# Reviewing a minibinder against a Mycetocola Pvc16 N-terminal domain

The target is a Pvc16 N-terminal domain-containing protein from Mycetocola, and the sequence used here may be just one domain of it.

Target sequence: MPTISSYGQAIASTTIALQQLLAAAPAKLQVTARTPDAARDGISGASVNLFLYRDDLTGYRDGHEEPGTTHNIAELFYLLSAYPGDASDADAVSHRAYGTARAVVQQHAVLTVPLGDQHTNVQIRSQSLSTENLTSLWLASEAPLRLCFGIIVTFTVSG

The starting minibinder, 93 residues long: SMSRKELYDKIMKLLDELAEYDPKYKPQVEMLKKNLEVSVVDEDEFILNVSALELSKEFVEYMLEDAKDEKAKKIIKAIIEALEELIEKAKKQ

All structures here are modeled, so every effect on binding is a prediction and not a measurement.

The binder lays its second and third helices against a target helix running through Ala12, Ile16 and Gln20. Binder residues Met31, Asn35, Leu55 and Phe59 gather around the target's Ile16, and Tyr62 covers the target's Gly8, Gln9 and Ala12. At one edge, the binder's Pro27 and Gln28 meet the target's His119 and Gly116. At another, the binder's Asn49 and Ser51 hydrogen-bond to the backbone of a target strand, at Val31 and Ala33 respectively.

## Between the target's helix and strand

Carrying L48N, the binder is probably much weaker than the starting design. Leu48 lies in the loop before helix 3 and has no lasting contact with the target, yet the mutant cannot be placed reliably. Contacts do not explain this. The leucine may support the binder's own fold, positioning nearby Asn49 and Ser51 in a way that a polar asparagine cannot.

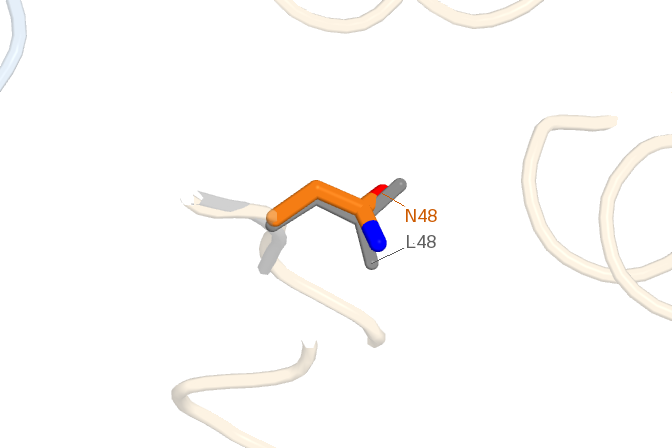
L48N laid onto the earlier design's pose, with the old side chain gray and the new one orange; target residues, blue in these close-ups, are too distant to be drawn here. The close-ups each come from a single predicted structure, whose polar contacts are dashed; the description keeps to bonds found in a majority of the models.

Against the target, A52V makes for a better binder in the prediction. In helix 3, Ala52 only grazes the target's Gln19, whereas valine rests against it, plausibly filling a small gap with its extra methyl groups. The binder's Asn35 also moves its hydrogen bond from the target's Gln19 to Gln20 and leaves Ile16, while the binder's Val38 loses its packing with the target's Ala23. A52V is carried forward.

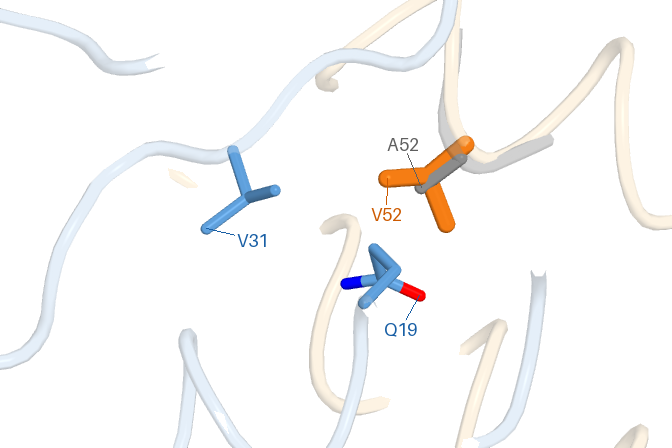
A52V with the target's Gln19 and Val31.

N35H, compared with the best design so far, is predicted to reduce affinity. Asn35 in helix 2 hydrogen-bonds to the target's Gln20. Histidine bonds to both Gln19 and Gln20 and lies against them and Ile16, and the binder's Val38 regains the target's Ala23. However, the binder's Val52 parts from the target's Gln19, and Leu55 from the target's Ala33. The ring may gain its contacts by unseating helix 3, so Asn35 stays.

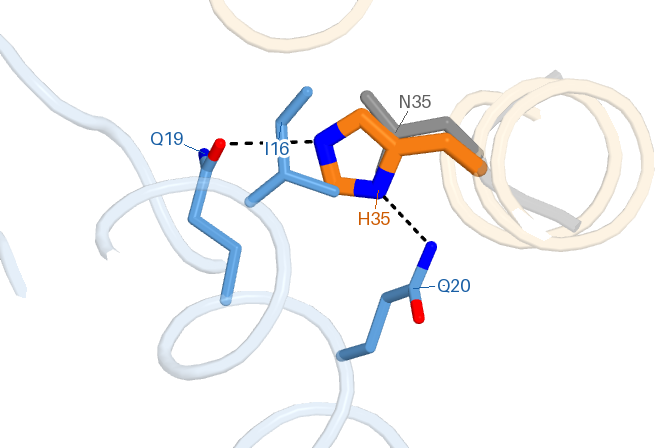
N35H with the target's Ile16, Gln19 and Gln20.

Provided L55N is present, the binder's hold is expected to loosen sharply. Leu55 in helix 3 bridges the target's helix and strand, touching Thr15, Ile16 and Ala33. With asparagine, the model finds no dependable arrangement of the complex. An amide probably pays to shed its water in this largely nonpolar site and gets little in return.

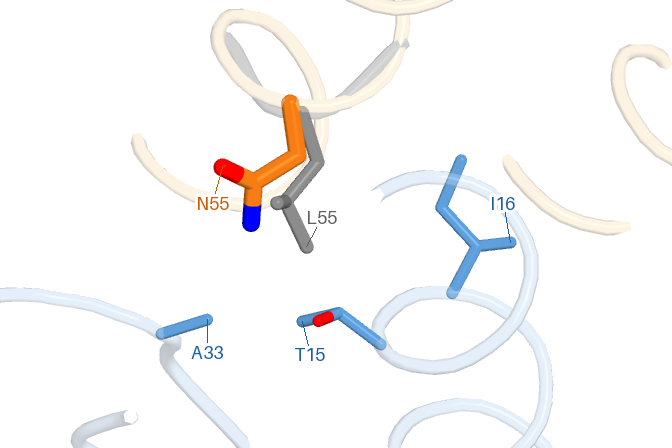
L55N laid onto the earlier design's pose, with the target's Thr15, Ile16 and Ala33.

Once L55G is made, the binder is predicted to grip far more loosely than the best design so far. Its placement is again uncertain. Glycine removes the side chain that reaches the target's Thr15, Ile16 and Ala33, and it also tends to destabilize helices. Both mutants suggest a need for hydrophobic bulk here, and Leu55 remains.

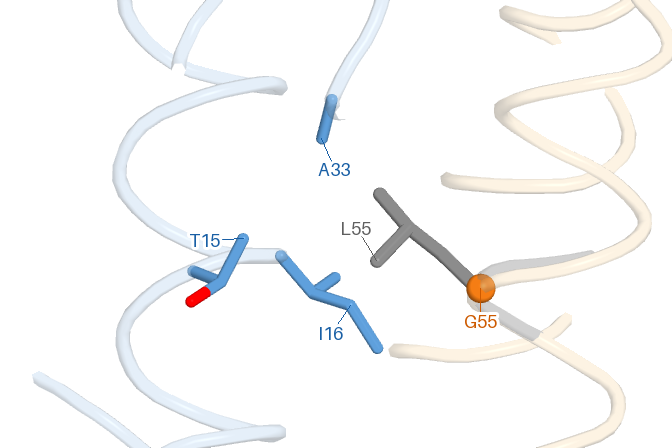
L55G laid onto the earlier design's pose, with the target's Thr15, Ile16 and Ala33.

## Along the binder's second helix

Our model estimates that V38Q boosts binding. Val38 only skims the target's Gln19 and Ala23. The longer glutamine lies against the target's Gln20 and hydrogen-bonds to its backbone. Reach and a polar tip seem to suit this spot, and glutamine is also more comfortable in a helix than valine. V38Q joins A52V in the best design so far.

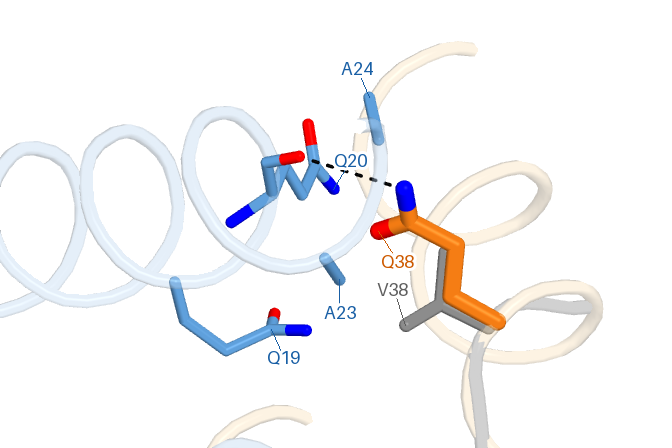
V38Q with the target's Gln19, Gln20, Ala23 and Ala24.

Carrying K24Q, the binder is probably weaker than the best design so far. Lys24 brushes the target's loop at Gly116 and Asp117. Glutamine keeps only a faint contact with Asp117, while the binder's Met31 picks up the target's Ser13. These small shifts explain little, but removing a positive charge near an aspartate may cost some longer-range attraction. Lys24 is retained.

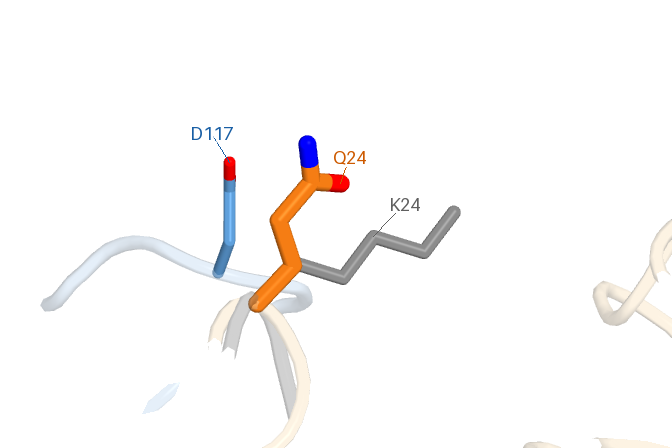
K24Q with the target's Asp117.

Against the target, M31F makes for a better predicted binder. Met31 sits against the target's Ile16, Ala17 and Pro114, and its backbone hydrogen-bonds to the target's Gln20. Phenylalanine keeps all of this and extends the packing to Ser13 and Gln20. The broad, rigid ring likely covers this patch more completely than a flexible methionine. M31F is kept alongside A52V and V38Q.

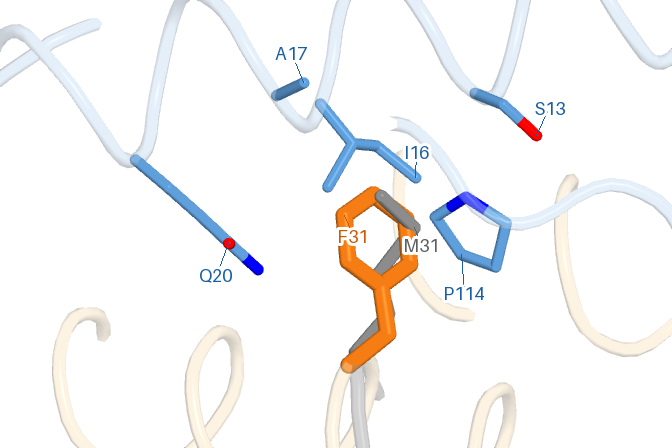
M31F with the target's Ser13, Ile16, Ala17, Gln20 and Pro114.

Q38W, compared with the best design so far, is predicted to reduce affinity greatly. In that design Gln38 bonds to the backbone of the target's Gln20 and nestles against Gln20 and Ala23. With tryptophan, no convincing complex emerges. The indole is probably too bulky to fit so close to the target's helix and poorly placed to reproduce the bond. Gln38 stays.

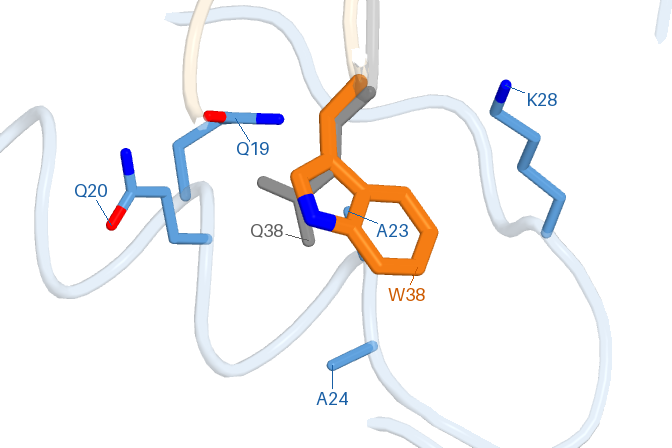
Q38W laid onto the earlier design's pose, with the target's Gln19, Gln20, Ala23, Ala24 and Lys28.

## The third helix and the loop before it

Provided D66S is present, predicted binding holds about steady. Asp66 in helix 3 hydrogen-bonds to the target's Gln9, which the shorter serine hardly reaches. The binder's Gln38 also loses contact with the target's Ala23. A bond at the rim competes with water, which may be why giving it up costs so little. With no clear gain, Asp66 remains.

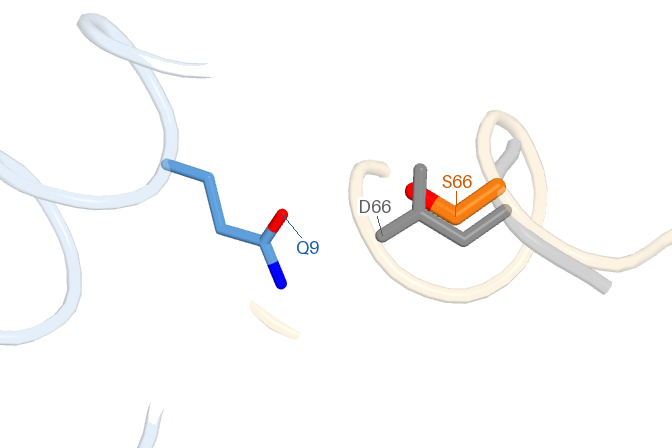
D66S with the target's Gln9.

Once S51Y is made, the binder is expected to grip much more loosely than the best design so far. Ser51 tucks against the target's Thr32 and Arg34 and hydrogen-bonds to the backbone of Ala33. The tyrosine mutant has no reliable placement. Tyrosine also has a hydroxyl, but holds it at the far end of a ring, probably forcing helix 3 away from the strand. Ser51 is retained.

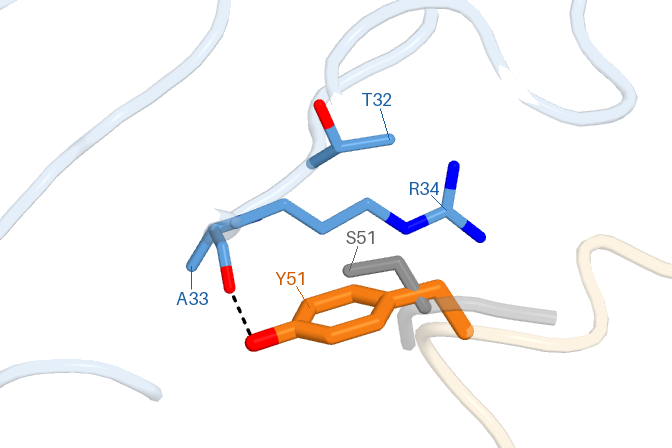
S51Y laid onto the earlier design's pose, with the target's Thr32, Ala33 and Arg34.

Our model estimates that F59I greatly diminishes binding. In the best design so far, Phe59 of helix 3 leans on the target's Ile16. Isoleucine touches Ala12 and Ser13 as well, but the binder's Tyr62 loses the target's Ala12, and Gln38 loses the target's Ala23. The contacts do not fully account for so large a drop. A smaller, branched side chain may disturb how the binder's helices sit, so Phe59 stays.

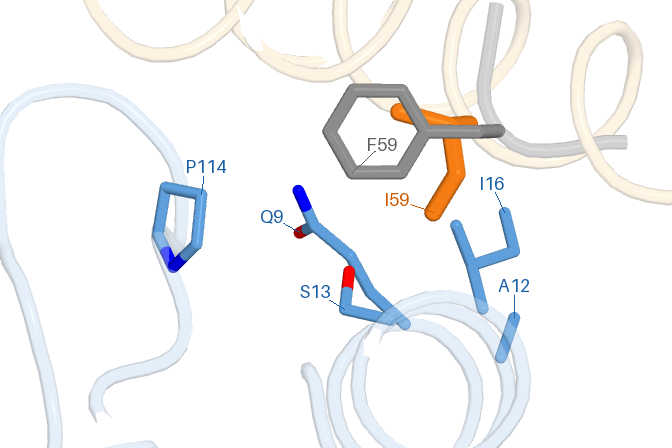
F59I with the target's Gln9, Ala12, Ser13, Ile16 and Pro114.

Carrying V41I, the binder is probably about as strong as the best design so far. Val41, in the loop, rests on the target's Gln30, while isoleucine makes only glancing contact with the target's Gln30 and Ile43. The added carbon apparently finds no pocket to fill, and Val41 is kept.

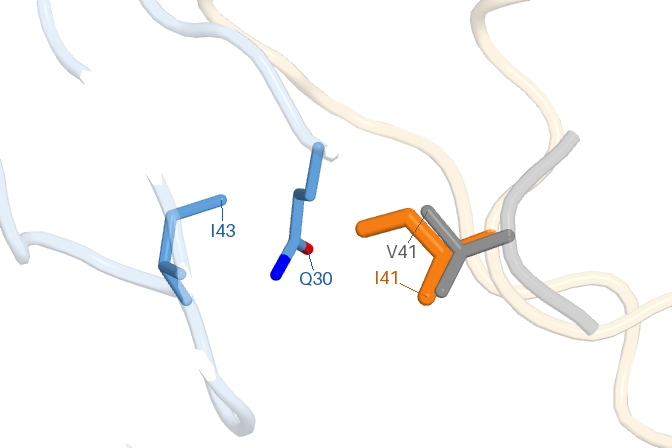
V41I with the target's Gln30 and Ile43.

## Around the target's Ile16 and Gln20

Against the target, F31L makes for a far worse binder in the model. Leucine keeps the packing with the target's Ile16 and Pro114 and the backbone bond to Gln20, but gives up phenylalanine's packing with Ser13, Ala17 and Gln20. The binder's Gln38, Leu55 and Glu58 also lose the target's Ala23, Ala33 and Ala12, respectively. Methionine, leucine and phenylalanine are all hydrophobic, so the ring's advantage likely lies in its size and shape. Phe31 remains.

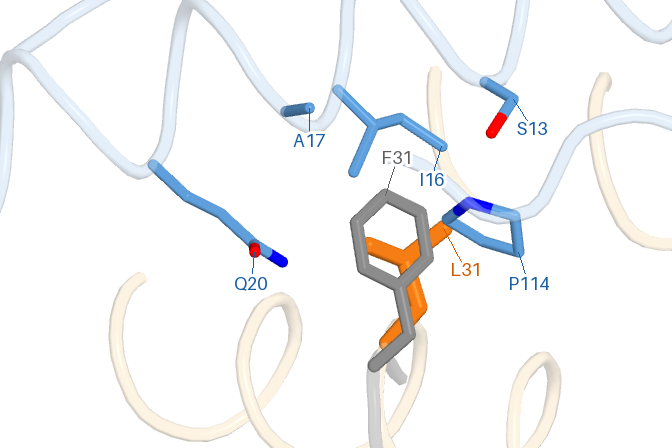
F31L with the target's Ser13, Ile16, Ala17, Gln20 and Pro114.

K34F, compared with the best design so far, is predicted to reduce affinity severely. Lys34 in helix 2 lies against the target's Gln20, and phenylalanine leaves the model unsure where the binder sits. Lysine can offer its slender carbon chain for packing while keeping its charge in water. A rigid ring may instead crowd a site shared with the binder's Phe31 and Gln38. The mutation is dropped.

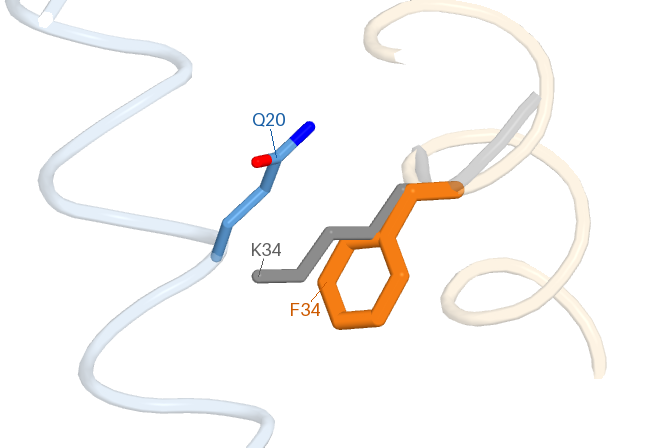
K34F laid onto the earlier design's pose, with the target's Gln20.

Provided K34Y is present, the binder's hold is expected to slacken greatly. Here too, replacing the lysine beside the target's Gln20 leaves no trustworthy complex. Adding a hydroxyl to the ring does not help, which points to aromatic bulk or the missing charge, and these mutants cannot separate the two. Lys34 stays.

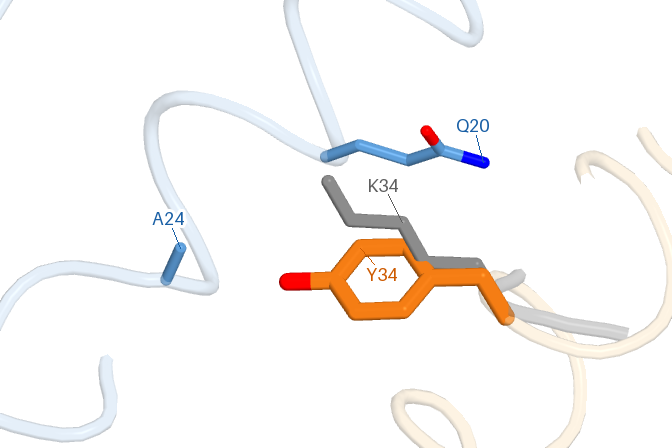
K34Y laid onto the earlier design's pose, with the target's Gln20 and Ala24.

## Charged residues at the rim

Once E58D is made, the binder is predicted to grip about as tightly as the best design so far. Glu58 in helix 3 lies against the target's Ala12, while aspartate, a carbon shorter with the same charge, scarcely reaches it. That contact seems to contribute little, and Glu58 is left in place.

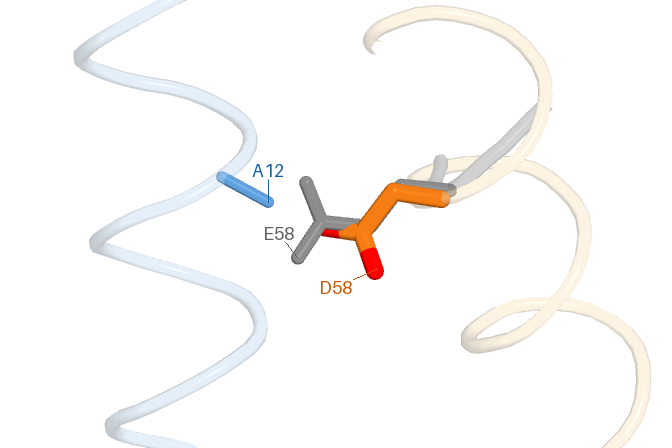
E58D with the target's Ala12.

Our model estimates that K24R leaves binding essentially unchanged. Lysine and arginine both make only light contact with the target's Asp117. Set beside the predicted loss with neutral glutamine, this suggests that positive charge matters more here than the group carrying it. Lys24 is kept.

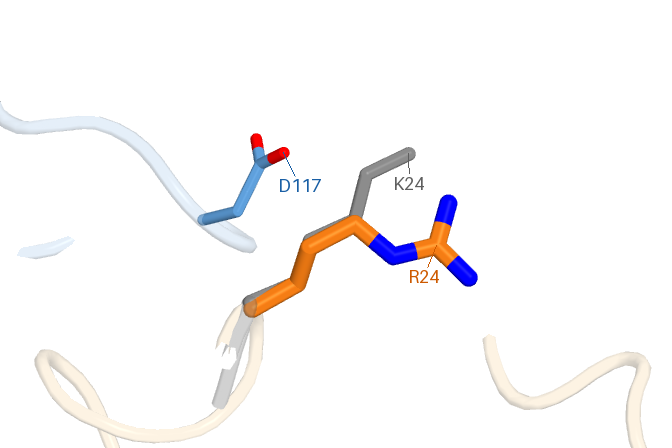
K24R with the target's Asp117.

## What this target wants

The best design overall carries M31F, V38Q and A52V. It is predicted to bind far better than the starting design, and its interface is modeled with confidence.

Final sequence: SMSRKELYDKIMKLLDELAEYDPKYKPQVEFLKKNLEQSVVDEDEFILNVSVLELSKEFVEYMLEDAKDEKAKKIIKAIIEALEELIEKAKKQ

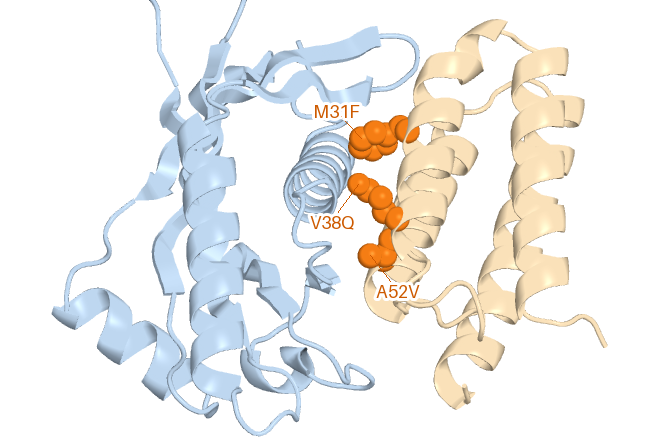
The whole final complex, with the target pale blue, the binder pale orange and the side chains that differ from the start as orange spheres.

The predictions favor a hydrophobic center around the target's Ile16, with phenylalanine at binder positions 31 and 59 and leucine at 55. Around the target's Gln19 and Gln20, they favor modest or slender binder side chains: valine at 52, asparagine at 35, lysine at 34 and a glutamine at 38 that reaches the target's backbone. Beside the target's strand they favor a small hydrogen-bonding serine at binder position 51, and near the target's Asp117 a positive charge at 24. The binder's Pro27, Gln28, Asn49 and Tyr62 also contact the target but are untested.

The predictions argue against aromatic rings at binder positions 34, 35, 38 and 51, smaller side chains at 31, 55 and 59, and a polar replacement for Leu48, even though it makes no steady target contact. Binder positions 41, 58 and 66 tolerate the changes tried without a clear gain. Added contacts appear to help when the rest of the interface stays seated, so a new mutant is best judged by its effect on both helices.